The target is an acyl-CoA thioesterase from Tianweitania.

Target sequence: MTTIQAPESYPFHKTEGLRYSDTDRQGHVNNAVFATLLESGRVGIIYENGLSIAAKGCAFVIARVEIDFRAELTWPGTVDVATAVTRIGRSSVELSQALFQNNRCAALSRSVVVQMNEATRRSHELEEPARRSLGQWMIQANLTEGGAAVPA

Starting minibinder sequence: SSSDEAAIKLSLTPEYFDELDASSSPREVAERVVKRVAKRRGVTDPGTIEGYVDFLEQELREVQRALQ

All structures and binding effects described here are computed estimates that await experimental confirmation.

## Candidate 1

I8M/Y16F/S23A is predicted to favor complex formation and becomes the baseline. Whereas I8 only grazes target I67, M8 lies against target V65 and hydrogen-bonds to it through the backbone. The binder shifts, and its L10 pairs similarly with target A63. Positions 16 and 23 make no lasting contact before or after, so the new strand pairing plausibly explains the gain, although no substitution is tested alone.

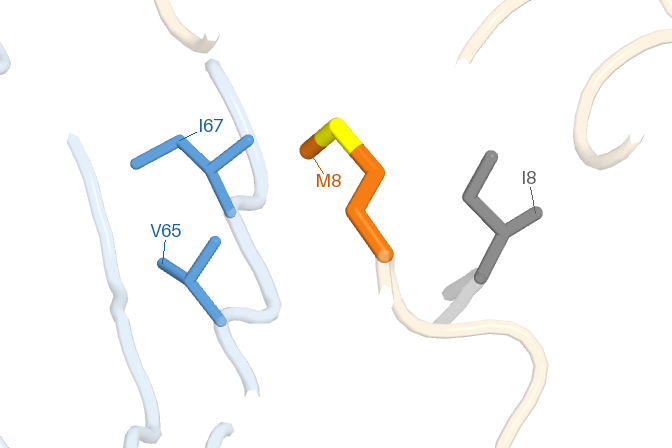
I8M beside target V65 and I67, with the old side chain gray, the new one orange and target residues blue. In every panel, a dashed line is a polar contact in that particular model; only those that persist from model to model count as bonds in the text.

## Candidate 2

L10F/G51N, within the binding region, disfavors predicted binding. The binder strand slips in register: position 10 moves from target A63 to V65, and M8 from target V65 to I67. N51 rests against target N31 but lacks the backbone hydrogen bond that glycine makes there. Either change could be responsible.

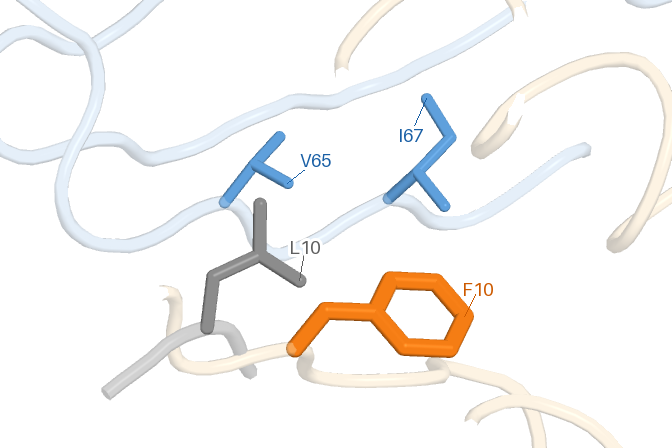
L10F with target V65 and I67.

## Candidate 3

A6R/G51N counts as a large loss for modelled binding. Like alanine, R6 finds no stable partner here, while N51 again trades the hydrogen bond to target N31 for simple packing. The binder moves and its M8 leaves target V65, suggesting that a side chain at position 51 may disturb distant contacts.

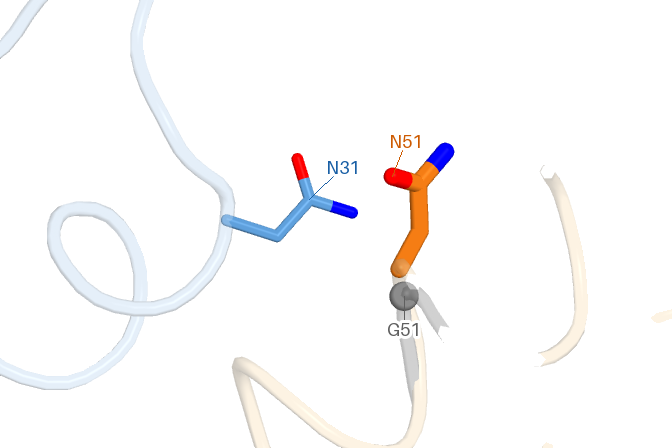
G51N with target N31.

## Candidate 4

E62V/L67F is expected to disfavor complex formation strongly. V62 removes a repulsion with target E39 but forfeits the salt bridge to target R42. F67 keeps leucine's contact with target V61 and exchanges target E118 for M116 and R121. The strand also slips, and the new aromatic contacts apparently fail to compensate.

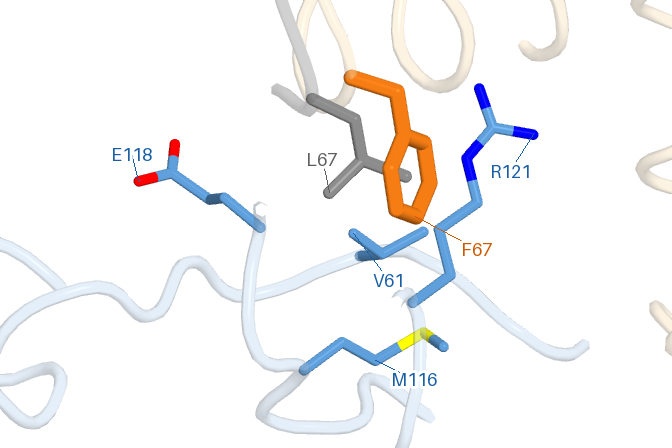
L67F with target V61, M116, E118 and R121.

## Candidate 5

K9R/S11D/L12F weakens predicted binding. Previously unengaged, position 11 gains a salt bridge to target R64, while R9 lies against target E66 and the like-charged R64. L12 sits among target V61, A63, V114 and M116, whereas F12 meets target I62, A63 and V65 as the strand slips. Leaving that hydrophobic patch may outweigh the added salt bridge.

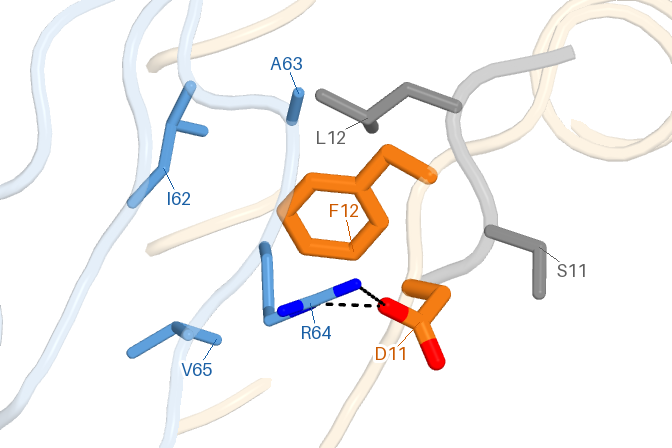
L12F and S11D with target I62, A63, R64 and V65.

## Candidate 6

K9R/L12F/Y52F is a predicted loss for binding. F52 preserves tyrosine's contacts with target I67 and F69. However, F12 again abandons target V61, V114 and M116, R9 approaches the positive target R64, and binder M8 unpairs from target V65. The recurrence suggests that the patch suits a branched leucine better than a rigid ring.

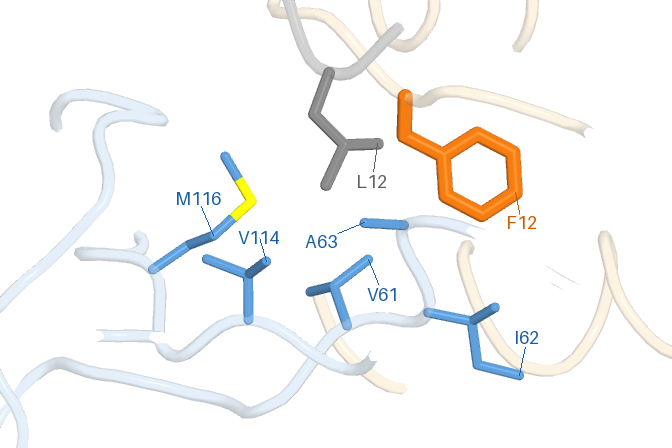
L12F with target V61, I62, A63, V114 and M116.

## Candidate 7

L10I/F17Y/E59W is computed to disfavor complex formation severely. W59 reaches target I62 and V65 but cannot replace glutamate's salt bridge to target R42. Y17 loses phenylalanine's packing against target M116 and R121, and I10 pairs with target V65 instead of A63. With several regions disturbed, the cause cannot be isolated.

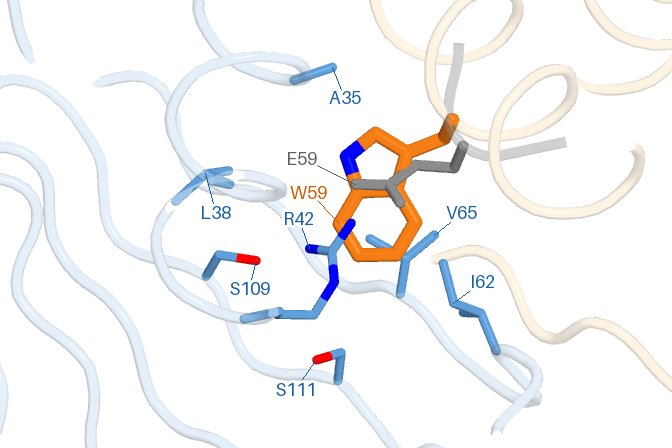
E59W with target A35, L38, R42, I62 and V65.

## Candidate 8

E5P/F55A/L67F greatly impairs predicted binding, and the binder cannot be placed reliably. In the baseline, binder F55 nestles among target F34, A35, L38, V65, I67 and F69, a hydrophobic pocket that alanine would leave largely empty. This is a plausible cause, although proline could distort the binder's first helix and F67 may contribute.

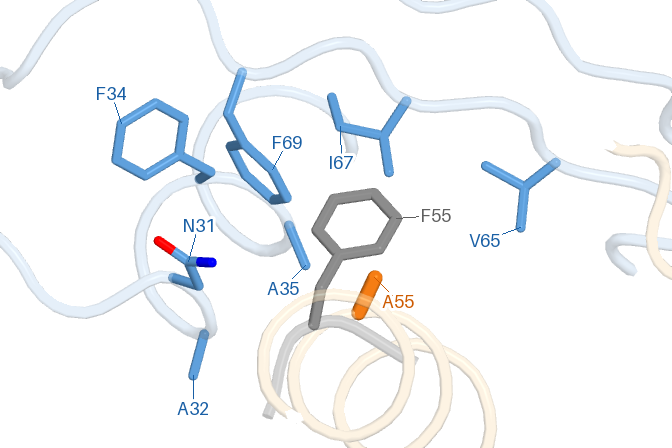
F55A superposed on the baseline pose, near target F34, A35, V65, I67 and F69.

## Candidate 9

Y52F/E62A amounts to a large loss in modelled binding. F52 still contacts target I67 and F69, but A62 gives up the salt bridge to target R42. The binder shifts, its Q58 gaining a hydrogen bond to target T36 while its L10 leaves target A63. Attraction to R42 seems to matter more than relief from the nearby target E39 charge.

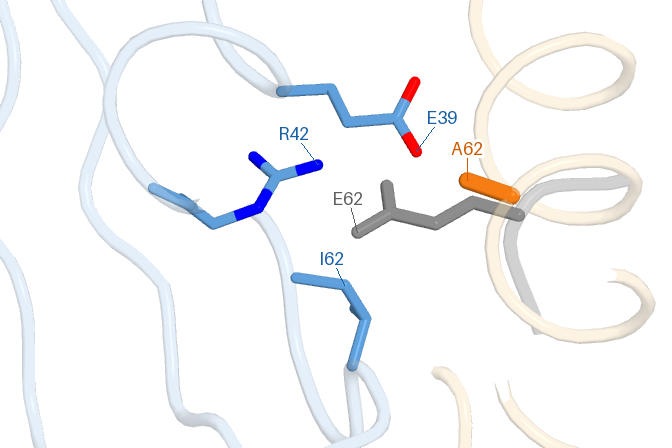
E62A with target E39, R42 and I62.

## Candidate 10

S1Y/L67I is predicted to disfavor complex formation sharply, leaving no trustworthy bound structure. In the baseline, binder S1 has no persistent partner and L67 touches target V61 and E118. Isoleucine's β-branching may fit the helix end poorly, but the contacts do not explain so large an effect.

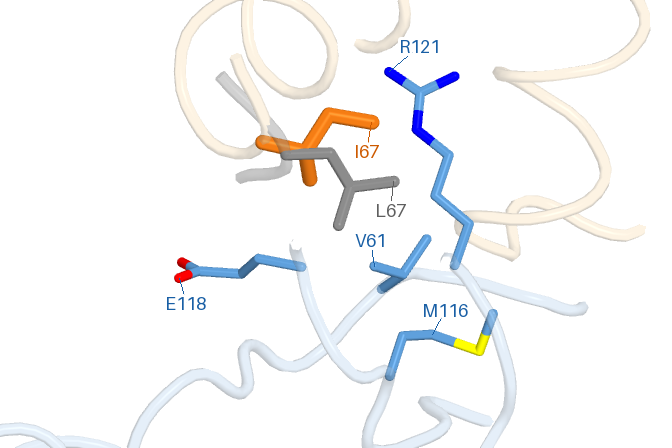
L67I superposed on the baseline pose, near target V61, M116, E118 and R121.

## Candidate 11

A6R/K9R, within the binding region, favors predicted binding and joins I8M/Y16F/S23A in the baseline. Unlike the unengaged alanine, R6 forms salt bridges with target E66 and D68 and a hydrogen bond to target T2. R9 lies against target R64 despite their like charges, and the strand keeps its register.

Charge complementarity at position 6 is the most apparent explanation. Each arginine also occurs in earlier, unfavorable candidates, however, so any benefit seems to depend on the accompanying substitutions.

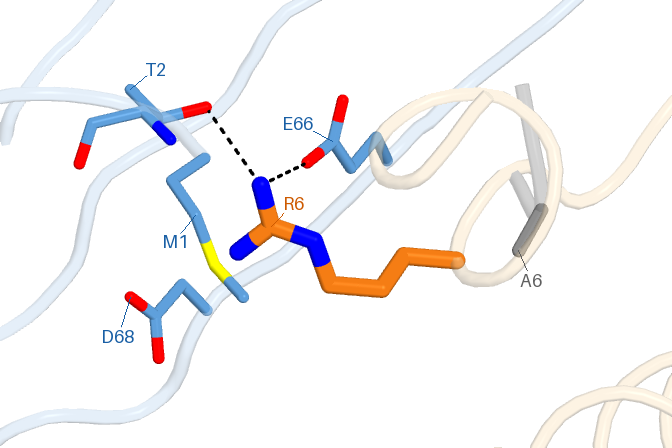
A6R with target M1, T2, E66 and D68.

## Candidate 12

L12F/E62A is a heavy predicted loss against the new baseline. F12 again leaves leucine's patch and pairs with the backbone of target A63, while A62 cannot bridge to target R42. The strand slips, and salt bridges from binder D4 to target R64 and binder R6 to target D68 disappear, which probably compounds the damage.

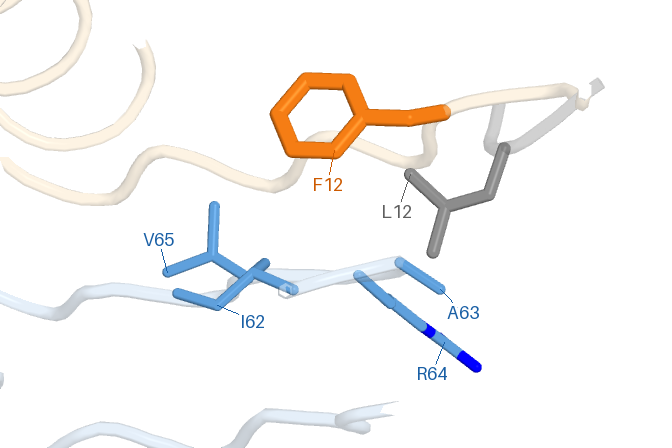
L12F with target I62, A63, R64 and V65.

## Candidate 13

A7S/L10F/D21L is expected to disfavor complex formation. F10 pairs with target V65 instead of A63, as in candidate 2, and position 7 moves from target R64 to D68. L21 still touches target R121 but lacks the charge for aspartate's salt bridge. Both the altered register and the lost ion pair may contribute.

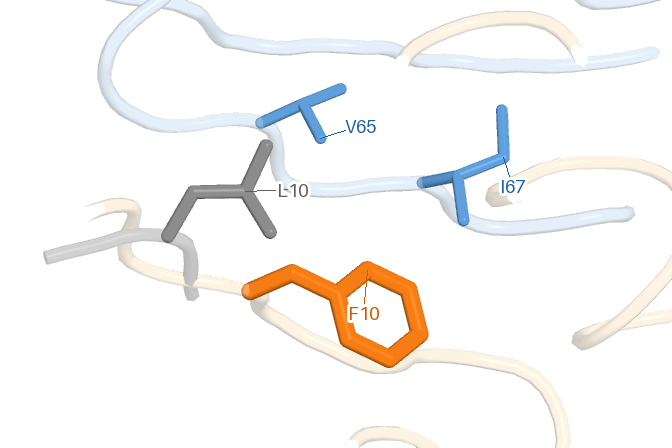
L10F with target V65 and I67.

## Candidate 14

R6A/G51E greatly weakens computed binding, and no dependable complex emerges. Alanine removes the side chain that engages target T2, E66 and D68. Glutamate adds bulk and charge where the binder backbone approaches target N31, so the candidate probably undermines separate anchors at once.

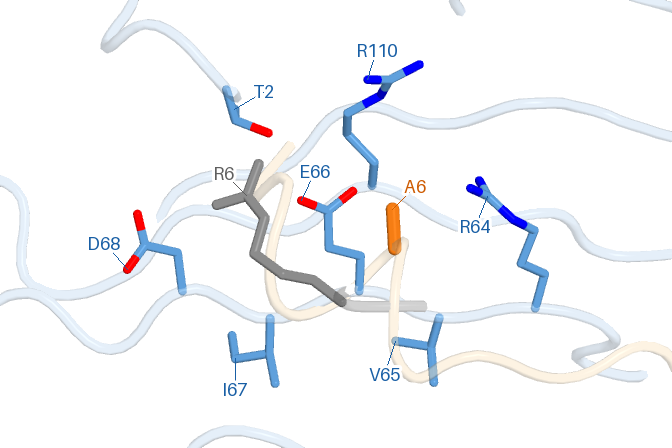
R6A superposed on the baseline pose, near target T2, E66 and D68.

## Candidate 15

F17S/G51M/D54F is a major loss for predicted binding, with the binder's placement left uncertain. Serine removes the ring that covers target M116 and R121. M51 and F54 add bulk near target N31, which G51 hydrogen-bonds to and D54 only brushes. Lost packing and crowding are both reasonable explanations.

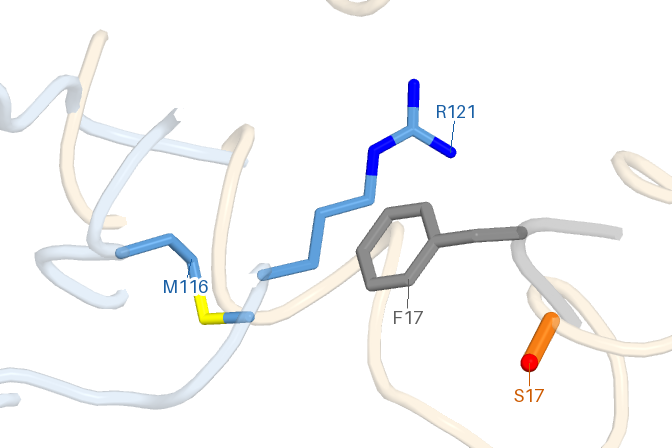
F17S superposed on the baseline pose, near target M116 and R121.

## Candidate 16

F55W/E59D/V63A is modelled as strongly disfavoring complex formation and yields no credible bound arrangement. Tryptophan may overfill the pocket occupied by binder F55, the shorter aspartate may struggle to reach target R42, and alanine offers target V61 less surface than valine does. Conserving chemical class appears insufficient when size changes.

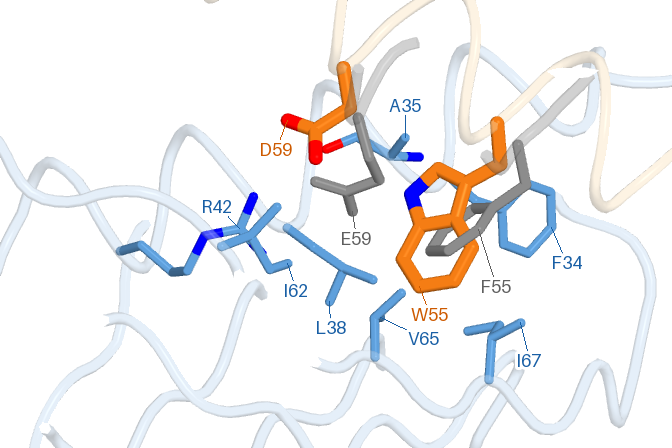
F55W and E59D superposed on the baseline pose, near target F34, A35, L38, R42, I62, V65 and I67.

## Candidate 17

L12F/E59W/E62M strongly disfavors predicted binding. W59 spreads over target A35, L38, R42, I62 and V65, and M62 touches target E39, but neither retains a salt bridge to R42. F12 again leaves its patch as the strand slips. Added hydrophobic contact seems a poor replacement for the original charge pairing and register.

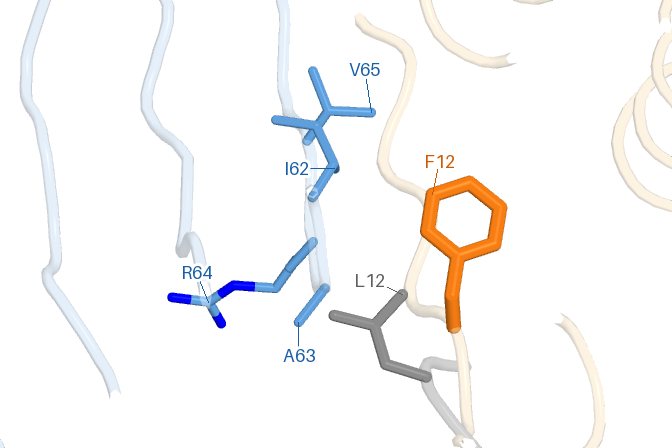
L12F with target I62, A63, R64 and V65.

## The resulting design

Candidate 11, carrying A6R/I8M/K9R/Y16F/S23A, is the best design overall and is predicted to bind far better than the starting minibinder, with a confidently modelled interface.

Final sequence: SSSDERAMRLSLTPEFFDELDAASSPREVAERVVKRVAKRRGVTDPGTIEGYVDFLEQELREVQRALQ

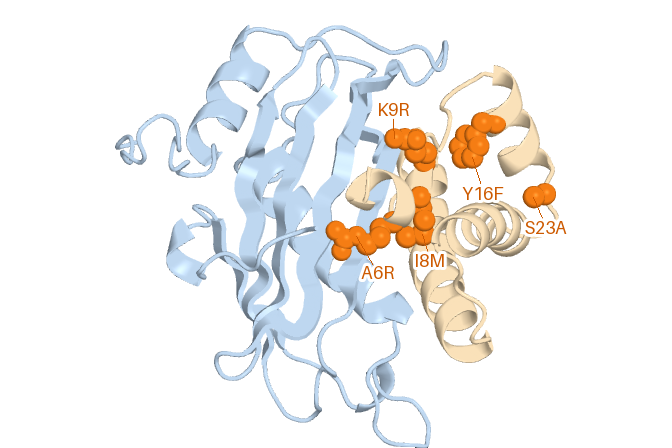
The final complex, with the target pale blue, the binder pale orange and side chains that differ from the start as orange spheres.

The predictions favor a binder strand that pairs M8 with target V65 and L10 with target A63, followed by a leucine at position 12 against target V61, V114 and M116. Along the binder's last helix, they favor glycine at 51 beside target N31, an aromatic ring at 52, phenylalanine at 55 in the hydrophobic pocket, and valine at 63 and leucine at 67 against target V61. Binder F17 adds packing against target M116 and R121.

Complementary charges surround these contacts: binder R6 meets target E66 and D68, binder E59 and E62 meet target R42, and binder D4 and D21 meet target R64 and R121, respectively.

Because substitutions are always combined, these individual preferences remain inferences. With that qualification, the predictions argue against phenylalanine at binder positions 10 or 12, added bulk at 51, resizing F55, replacing L67 and neutralizing the partners of target R42. They also consistently disfavor candidates whose strand slides toward target I67, even when the move creates new contacts.